Recognition of a loop and a strand in Maturase K

A tyrosine in a loop of Maturase K from Rotaria is the most distinctive residue of this site, offering both an aromatic face and a hydroxyl group. The partner studied here is an 85-residue minibinder. All structures and outcomes are computed predictions, and none is measured.

The target, possibly one domain of the protein: MEYYGDISNNFPGGLFNYVRMVSLLDEHPFEHEFFLGIVQSFPFMEKLCLINHSSQQCKKFYESNNDNRNLFAIKYSFLSELVIVDVHDDYVEQFLLDTKTYLPYNIIFRVNYKSLQRATHCFTRDATRINCAKINKLKLDGESKSSNCLKQYFPCANIRHSLIY

The starting binder: SEIKDILKSNIFFDNFEKYIKFVLKQLKKKGIDKEKLIKLLKKMKKEAEEKGESFYGYGFGYGLYVHAPIPDLLQEAIDILEKIN

Computed backbone of the complex, before any changes:
């Protein structure tokens, strides 16, 4: 009997067209395929919150350098808000890499600043640029620094910094 | 209402459309037709809109926490019923 490590990973699926917000929590990794199952179960989800500190284990199927990279990108067709403050960096990459995720426009994105900085290679990474350009409000948790690189990387965003100083 | 409570208790049934069809089948045995059920659901939807009623809760004991506005749940039930013939 599993007692602990597989809380949201044990979700059996289903179809719930009326659910608008989903919050996920687990101690075991959410792999890419888990998120495909979530979108299939909640196709009209507008807000997604995630807590998971475990690194993903199965990242290799995204190594293909061909024109089919969008075949595995998960589309969050109605998503308007994404909250991933308490996550391993792999989940910041899960949602920002254009090989893994296709975000709609006008997203409100809340994330830890240092995790975002690492995932975007200090706001220079091309693979995360397309999804970052879709963000219209960026909420940065933790100690953060305004910079021209940050502003240029999120050209459509109203950026809100944590004022912990 | 009893019907709203039943729908709220089964929000995580594996296919909501299949569940709504089952509920209609049971209600028809009791003389409640589709059109009467739709009318009742529309009334309950209006009341839920006025109250701002929503479901918030954990699903299946899996730590998955969801929000489903009750008017949207009721509208999905209405839409399913309107497609049945």
């Amino acid at each position: 009997m599993e007692y602990y490590g597989d809380i949201s990973n044990n979700f059996p699926g289903g179809l719930f067209n009326y659910v608008r917000m989903v919050s996920l929590l687990d101690e075991h990794p959410f792999e890419h395929e888990f998120f495909l199952g979530i979108v299939q179960s909640f196709p009209f989800m507008e807000k997604l919150c995630l807590i998971n500190h475990s690194s993903q284990q199965c990242k290799k199927f995204y190594e293909s350098n061909n024109d089919n990279r969008n075949l595995f990108a998960i589309k969050y067709s109605f998503l308007s808000e994404l909250v991933i403050v308490d996550v391993h960096d792999d989940y910041v990459e899960q949602f920002l890499l254009d090989t893994k995720t296709y975000l709609p426009y006008n997203i409100i994105f809340r994330v830890n600043y240092k995790s975002l900085q690492r995932a975007t290679h200090c706001f220079t990474r091309d693979a995360t640029r397309i999804n970052c350009a879709k963000i219209n409000k960026l909420k940065l948790d933790g100690e953060s620094k305004s910079s021209n690189c940050l502003k240029q990387y999120f050209p459509c965003a109203n950026i809100r910094h944590s004022l912990i100083y | 209402s009893e019907i709203k409570d039943i729908l709220k208790s089964n929000i995580f049934f594996d296919n909501f459309e299949k569940y709504i069809k089952f509920v209609l089948k049971q209600l028809k045995k009791k003389g409640i037709d589709k059109e009467k059920l739709i009318k009742l659901l529309k009334k309950m939807k209006k009341e839920a809109e006025e109250k701002g009623e929503s479901f918030y809760g954990y699903g299946f004991g899996y730590g998955l926490y969801v929000h489903a506005p009750i008017p949207d749940l009721l509208q999905e039930a209405i839409d399913i019923l309107e497609k049945i013939n």

The tyrosine is target Tyr18. Binder Ile11, Phe16, Ala68, Leu73 and Glu76 surround it, while the binder's second strand pairs with the target strand that begins at Arg20. Each mutant carries substitutions in the binder and is compared with the running best, initially the starting design.

The first mutant combines Ile11→Tyr and Glu76→Phe, and is predicted to perform far worse against the target than the running best. Ile11, in a loop, lies against target Tyr18, and helical Glu76 hydrogen-bonds to target Asn17. Phenylalanine cannot form that bond, and two new rings may crowd the tyrosine, although the mutant cannot be placed reliably enough to tell.

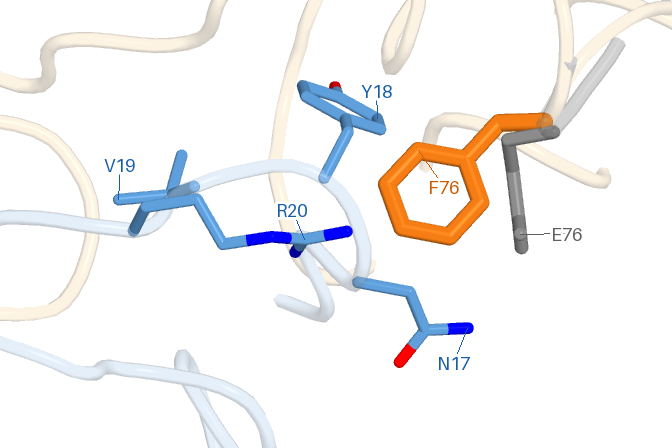
Glu76→Phe overlaid on the earlier pose near target Asn17, Tyr18 and Arg20, with the old side chain gray, the new one orange and target residues blue. Here and below, any dashes link polar atoms that lie close in one sampled model; the description keeps to bonds found in a majority of the models.

With Phe12→Val, Phe13→Leu, Phe16→His and Leu64→Glu, the complex is likely much looser. Binder Phe12 and Phe16 meet target Phe16 and Tyr18, respectively, and Leu64 sits among target Phe11, Val22, Leu24 and Phe42. No clear binding mode emerges. Burying a carboxylate in that hydrophobic patch is a plausible cost, alongside the altered aromatic contacts.

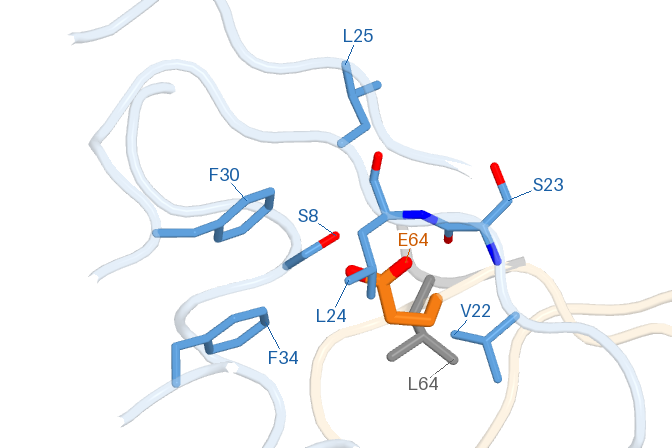
Leu64→Glu on the earlier pose, near target Val22, Leu24, Phe30 and Phe34.

Once Phe60→Ile and Tyr62→Ile are made, the predicted interaction is severely undermined. In this binder loop, Phe60 rests against target Phe11, Pro12 and Phe16, whereas Tyr62 only grazes Ile7. The mutant's placement is uncertain, but isoleucine may be a poor substitute for a flat ring among aromatic residues and proline.

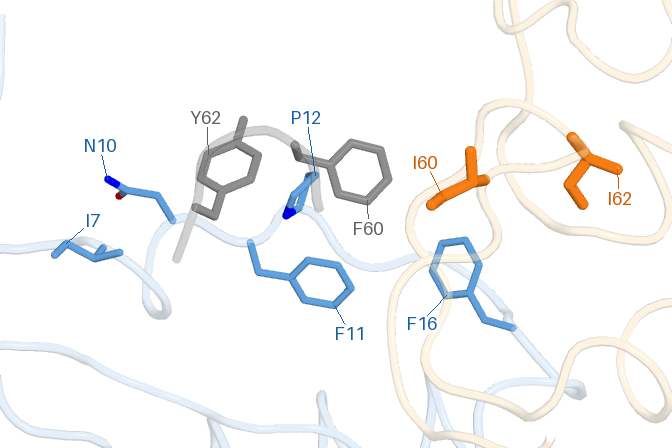
Phe60→Ile and Tyr62→Ile on the earlier pose, near target Ile7, Phe11, Pro12 and Phe16.

The mutant bearing Asp14→Leu, Gly63→Leu, Leu64→Val and Val66→Ile is predicted to bind far more strongly, and becomes the running best. Binder Asp14 and Gly63 had scarcely reached the target. Leu14 now covers target Pro12 and Gly14, while Leu63 meets Asn9, Phe11, Asp26 and Phe30 and pairs its backbone with Leu25. Val64 keeps target Phe11 and Leu24 but gives up Val22 and Phe42, Ile66 stays on Val19, and binder Phe12 slips away from target Phe16. Added nonpolar burial and longer strand pairing probably outweigh the losses, though no substitution can be credited alone.

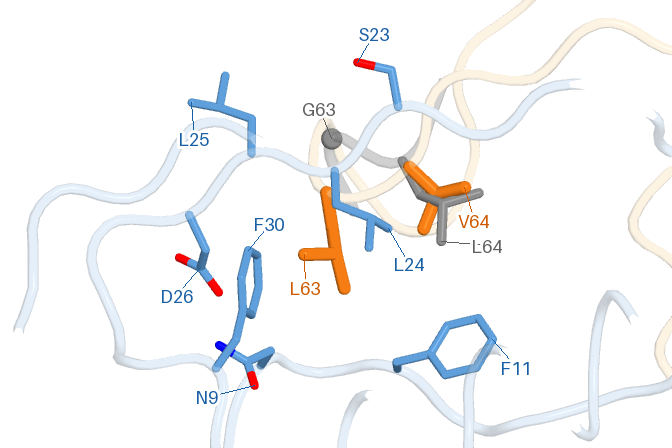
Gly63→Leu and Leu64→Val beside target Phe11, Leu24, Leu25, Asp26 and Phe30.

With Phe13→Ile and Phe16→Tyr, predicted engagement of the target wanes sharply. Binder Phe13 only brushes target Phe16, while binder Phe16, in a helix, lies against Tyr18. A hydroxyl added there might lack room or a hydrogen-bond partner, but the modelled complex is too uncertain to show this.

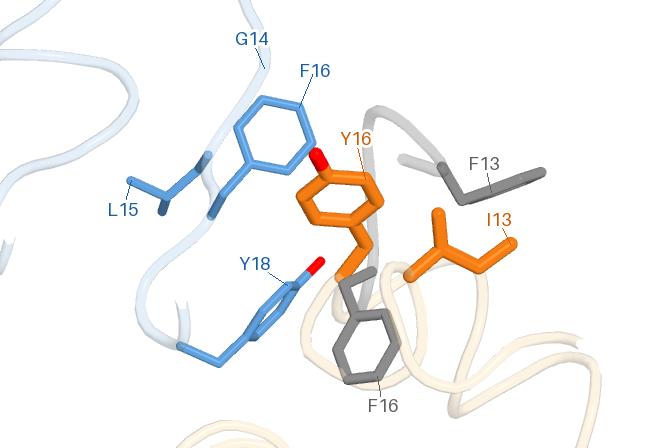
Phe13→Ile and Phe16→Tyr on the earlier pose, near target Leu15, Phe16 and Tyr18.

The mutant with Phe13→Met, Leu63→Pro, Tyr65→Gly and Glu76→Lys is expected to perform far worse than the running best. No dependable arrangement is found. Binder Leu63 and Tyr65 pair with the backbone of target Leu25 and Ser23, and both replacements tend to disrupt strands: proline lacks an amide hydrogen, and glycine is very flexible. Glycine also removes the ring that covers target Met21.

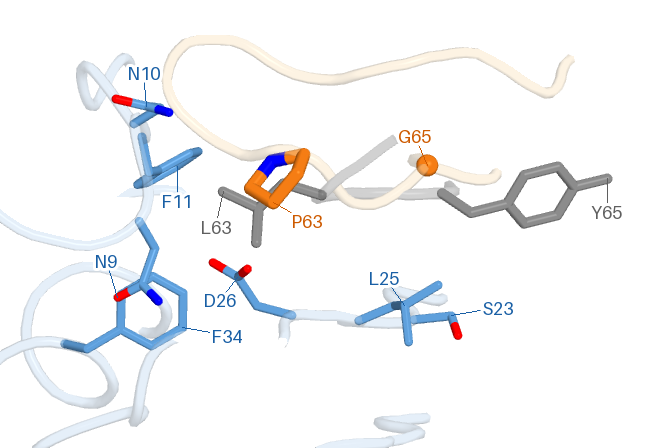
Leu63→Pro and Tyr65→Gly on the earlier pose, near target Phe11, Ser23, Leu25 and Asp26.

The complex bearing Phe12→His, Val64→Ile, Asp72→Glu and Leu73→Lys is likely far looser. In the running best, Asp72 forms a salt bridge with target Arg20, and its helical neighbour Leu73 touches Tyr18. The mutant has no well-defined position. Lysine may be the harshest change, since it puts charge in place of a nonpolar contact, but it is not tested alone.

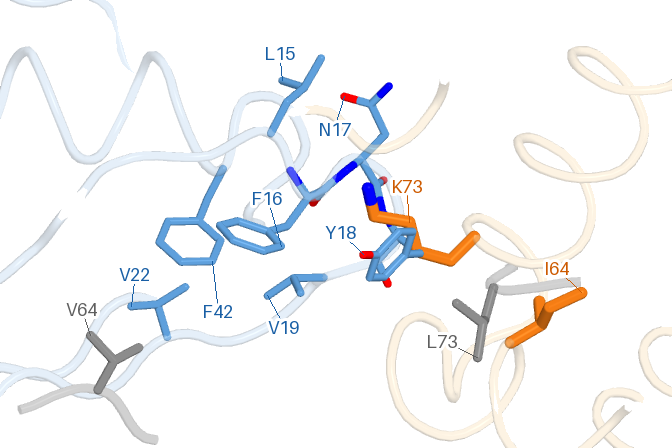
Val64→Ile and Leu73→Lys on the earlier pose, near target Tyr18, Val19, Val22 and Phe42.

After Phe12→Tyr, Leu63→His, Ile66→Val and His67→Tyr, the computed interaction is greatly weakened. His63 and Tyr67 preserve the strand pairing, and Val66 adds target Val22 and Phe42. However, His63 leaves target Phe11 and Phe30 for Tyr3, Ser8 and Leu25, and Tyr12 makes no lasting contact. Binder Ile11 also loses target Tyr18, and Tyr65 loses Met21. Backbone pairing thus seems insufficient without the surrounding side-chain contacts.

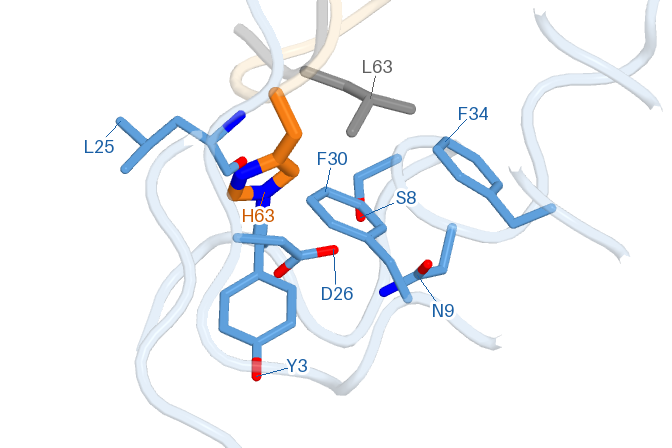
Leu63→His among target Tyr3, Ser8, Leu25, Asp26 and Phe30.

The mutant carrying Ile11→Val, Leu63→Ile, Val64→Met and Pro69→Ile is predicted to bind much less strongly. The original residues contact target Tyr18, Phe30, Leu24 and Arg20, respectively. Every replacement is nonpolar, yet no reliable complex results, which suggests that shape matters as well as hydrophobicity.

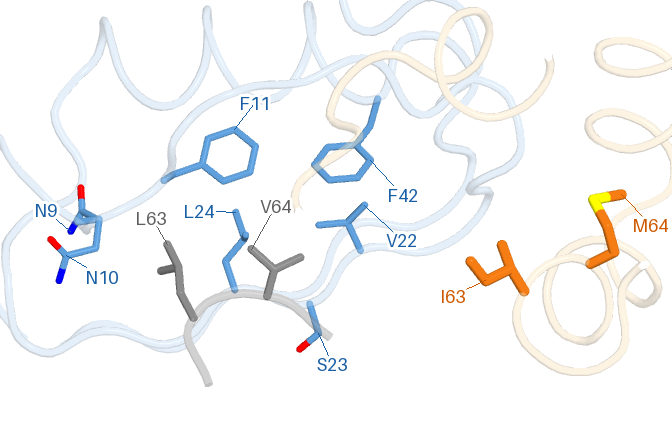
Leu63→Ile and Val64→Met on the earlier pose, near target Phe11, Val22, Leu24 and Phe42.

With just Ile11→Val and Pro69→Asp, modelled engagement falls steeply. Valine shortens a side chain that touches target Tyr18. Aspartate might attract target Arg20, but it removes the rigid proline resting against that residue. The docking is uncertain, and either change could be responsible.

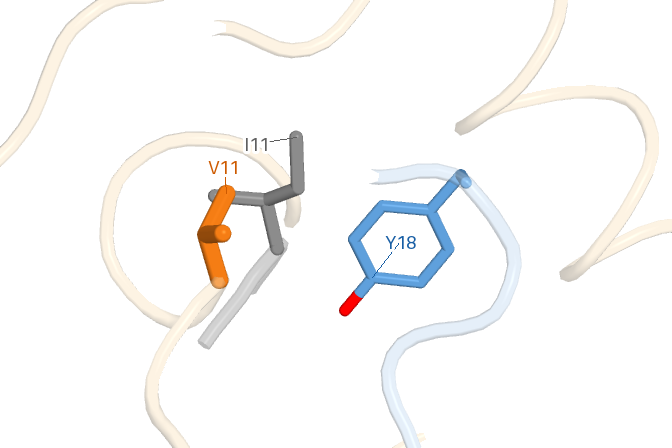
Ile11→Val beside target Tyr18.

Against the target, the combination of Phe16→Val, Tyr65→Asn, Ala68→Tyr and Asp72→Gln is predicted to fare far worse. It removes the rings that meet target Tyr18 and Met21, and the charge that pairs with Arg20. Ala68 sits close against target Tyr18 and Val19, where tyrosine may not fit, although no trustworthy structure confirms a clash.

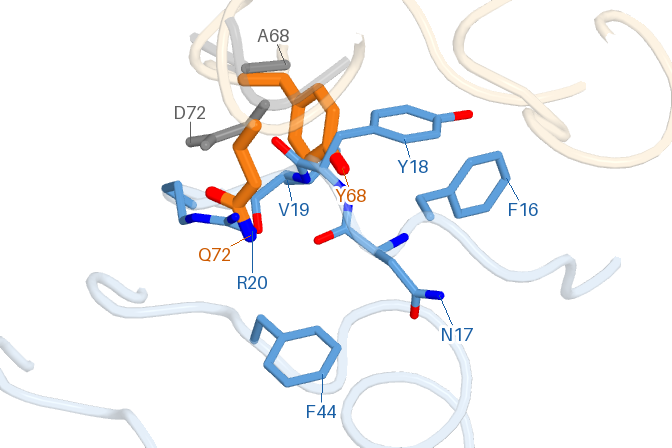
Ala68→Tyr and Asp72→Gln on the earlier pose, near target Tyr18, Val19 and Arg20.

The complex formed with Val64→Met and Ile66→Leu is likely much looser than with the running best. Both strand residues keep their partners and reach target Phe42, with Leu66 also touching Val22, but binder Leu63 loses target Phe11. Extra contacts therefore need not help. The loss of β-branched side chains, which favor strands, may contribute.

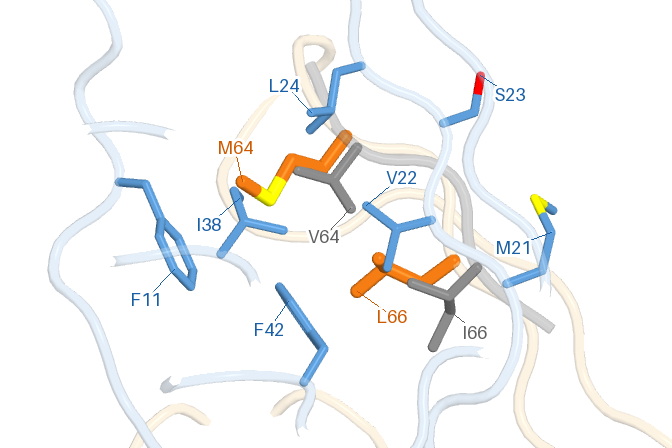
Val64→Met and Ile66→Leu near target Phe11, Val22, Leu24 and Phe42.

Once Phe12→Val, Val64→Leu, Tyr65→Ile and His67→Phe are made, the predicted interaction is badly undermined. Binder Tyr65 and His67 both lie against target Met21, whose sulfur suits aromatic neighbours. Reshaping this pair may be costly, but the mutant's orientation is unresolved and the cause stays open.

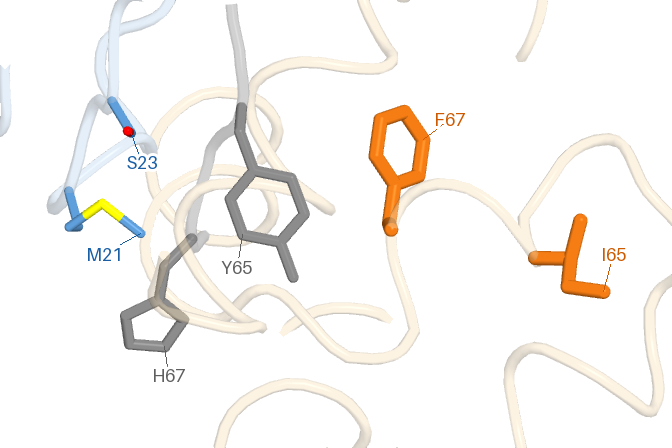
Tyr65→Ile and His67→Phe on the earlier pose, near target Met21 and Ser23.

The Leu73→Pro and Glu76→Tyr mutant is expected to bind far less strongly, and finds no convincing placement. Both positions lie in the binder helix facing target Tyr18. Proline probably distorts that helix, and tyrosine replaces the carboxylate that hydrogen-bonds to target Asn17.

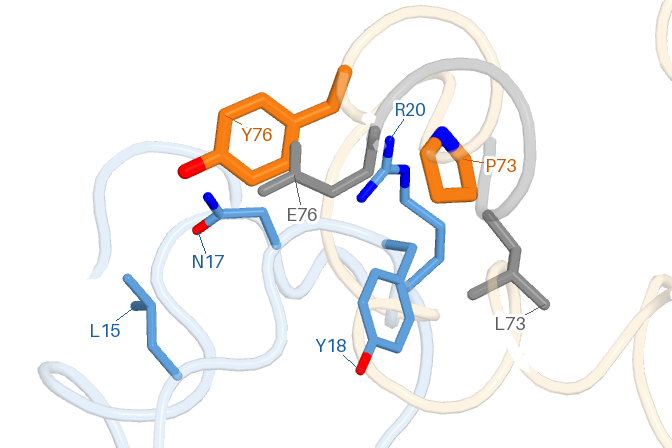
Leu73→Pro and Glu76→Tyr on the earlier pose, near target Asn17, Tyr18 and Arg20.

With Phe13→Ile and Asp72→Tyr, predicted engagement intensifies, and this mutant becomes the running best. Ile13, like its predecessor, only skims target Phe16. Tyr72 gives up the salt bridge but still contacts target Tyr18 and Arg20, and a ring against an aromatic group and an arginine may offer more than an exposed ion pair. Neither substitution is isolated, although the tolerance of Ile13 here points to Phe16→Tyr as the likelier liability when those two were combined.

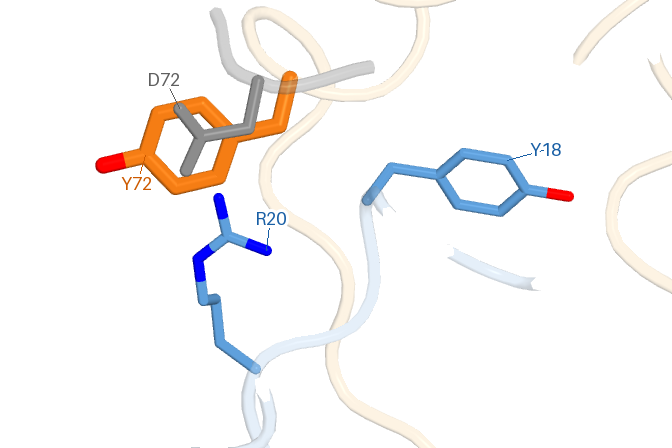
Asp72→Tyr beside target Tyr18 and Arg20.

The mutant with Phe16→Tyr, Ile66→Leu, Leu73→Tyr and Glu76→Arg is predicted to perform far worse than the new running best. Ile66 contacts target Val19, and the other three positions border Tyr18. Enlarging all three could overcrowd that ring, but the resulting complex is too poorly defined to say.

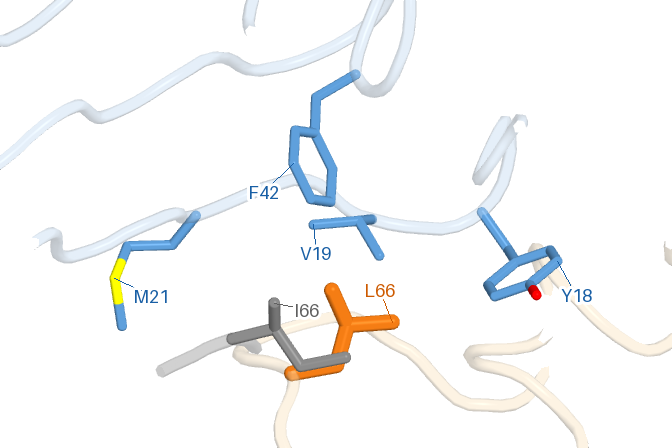
Ile66→Leu on the earlier pose, near target Tyr18, Val19, Met21 and Phe42.

With Tyr72→Phe and Leu73→Ile, the complex is likely far looser. Phe72 still meets target Tyr18 and Arg20, and Ile73 still meets Tyr18, so the contacts do not explain the drop. The missing hydroxyl and the poorer helix propensity of isoleucine are both possible causes.

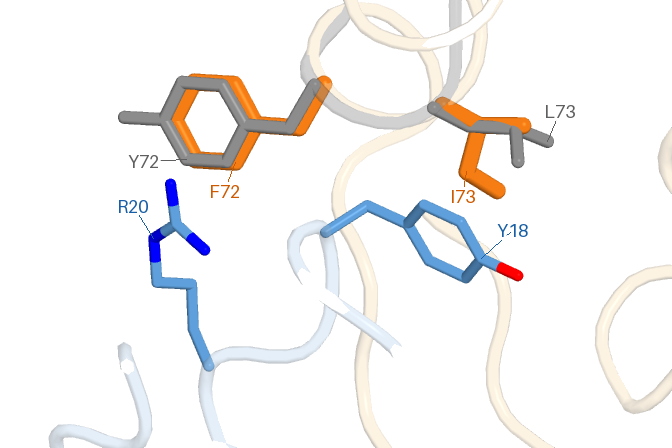
Tyr72→Phe and Leu73→Ile beside target Tyr18 and Arg20.

The best design overall carries Phe13→Ile, Asp14→Leu, Gly63→Leu, Leu64→Val, Val66→Ile and Asp72→Tyr. Its interface is modelled with confidence, and it is predicted to bind far better than the starting design.

Its sequence is: SEIKDILKSNIFILNFEKYIKFVLKQLKKKGIDKEKLIKLLKKMKKEAEEKGESFYGYGFGYLVYIHAPIPYLLQEAIDILEKIN

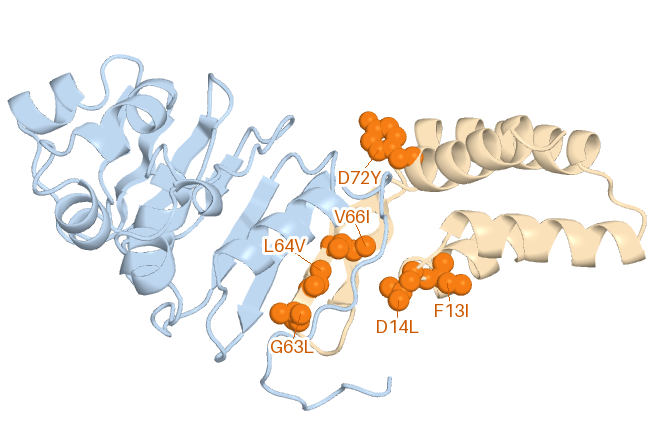
The final complex, with the target pale blue, the binder pale orange and side chains that differ from the start as orange spheres.

The predictions favor a binder that pairs a strand with target Arg20 to Leu25 and encloses Tyr18. Along that strand, they favor leucine at binder position 63 against target Phe11 and Phe30, β-branched Val64 and Ile66 against Leu24 and Val19, and the rings of Tyr65 and His67 over Met21. Around target Tyr18, the preferred binder residues are nonpolar Ile11, Phe16 and Leu73, small Ala68, and Glu76 for its hydrogen bond to Asn17, with Pro69 and Tyr72 against Arg20. Binder Leu14 and Phe60 cover the target loop around Pro12.

The predictions disfavor charge at the nonpolar contacts, proline or glycine at the backbone-paired positions, proline within the contacting helix, and extra bulk at positions 11, 16, 68, 73 and 76. Because every mutant changes several residues, these preferences apply more firmly to the combinations than to any single position.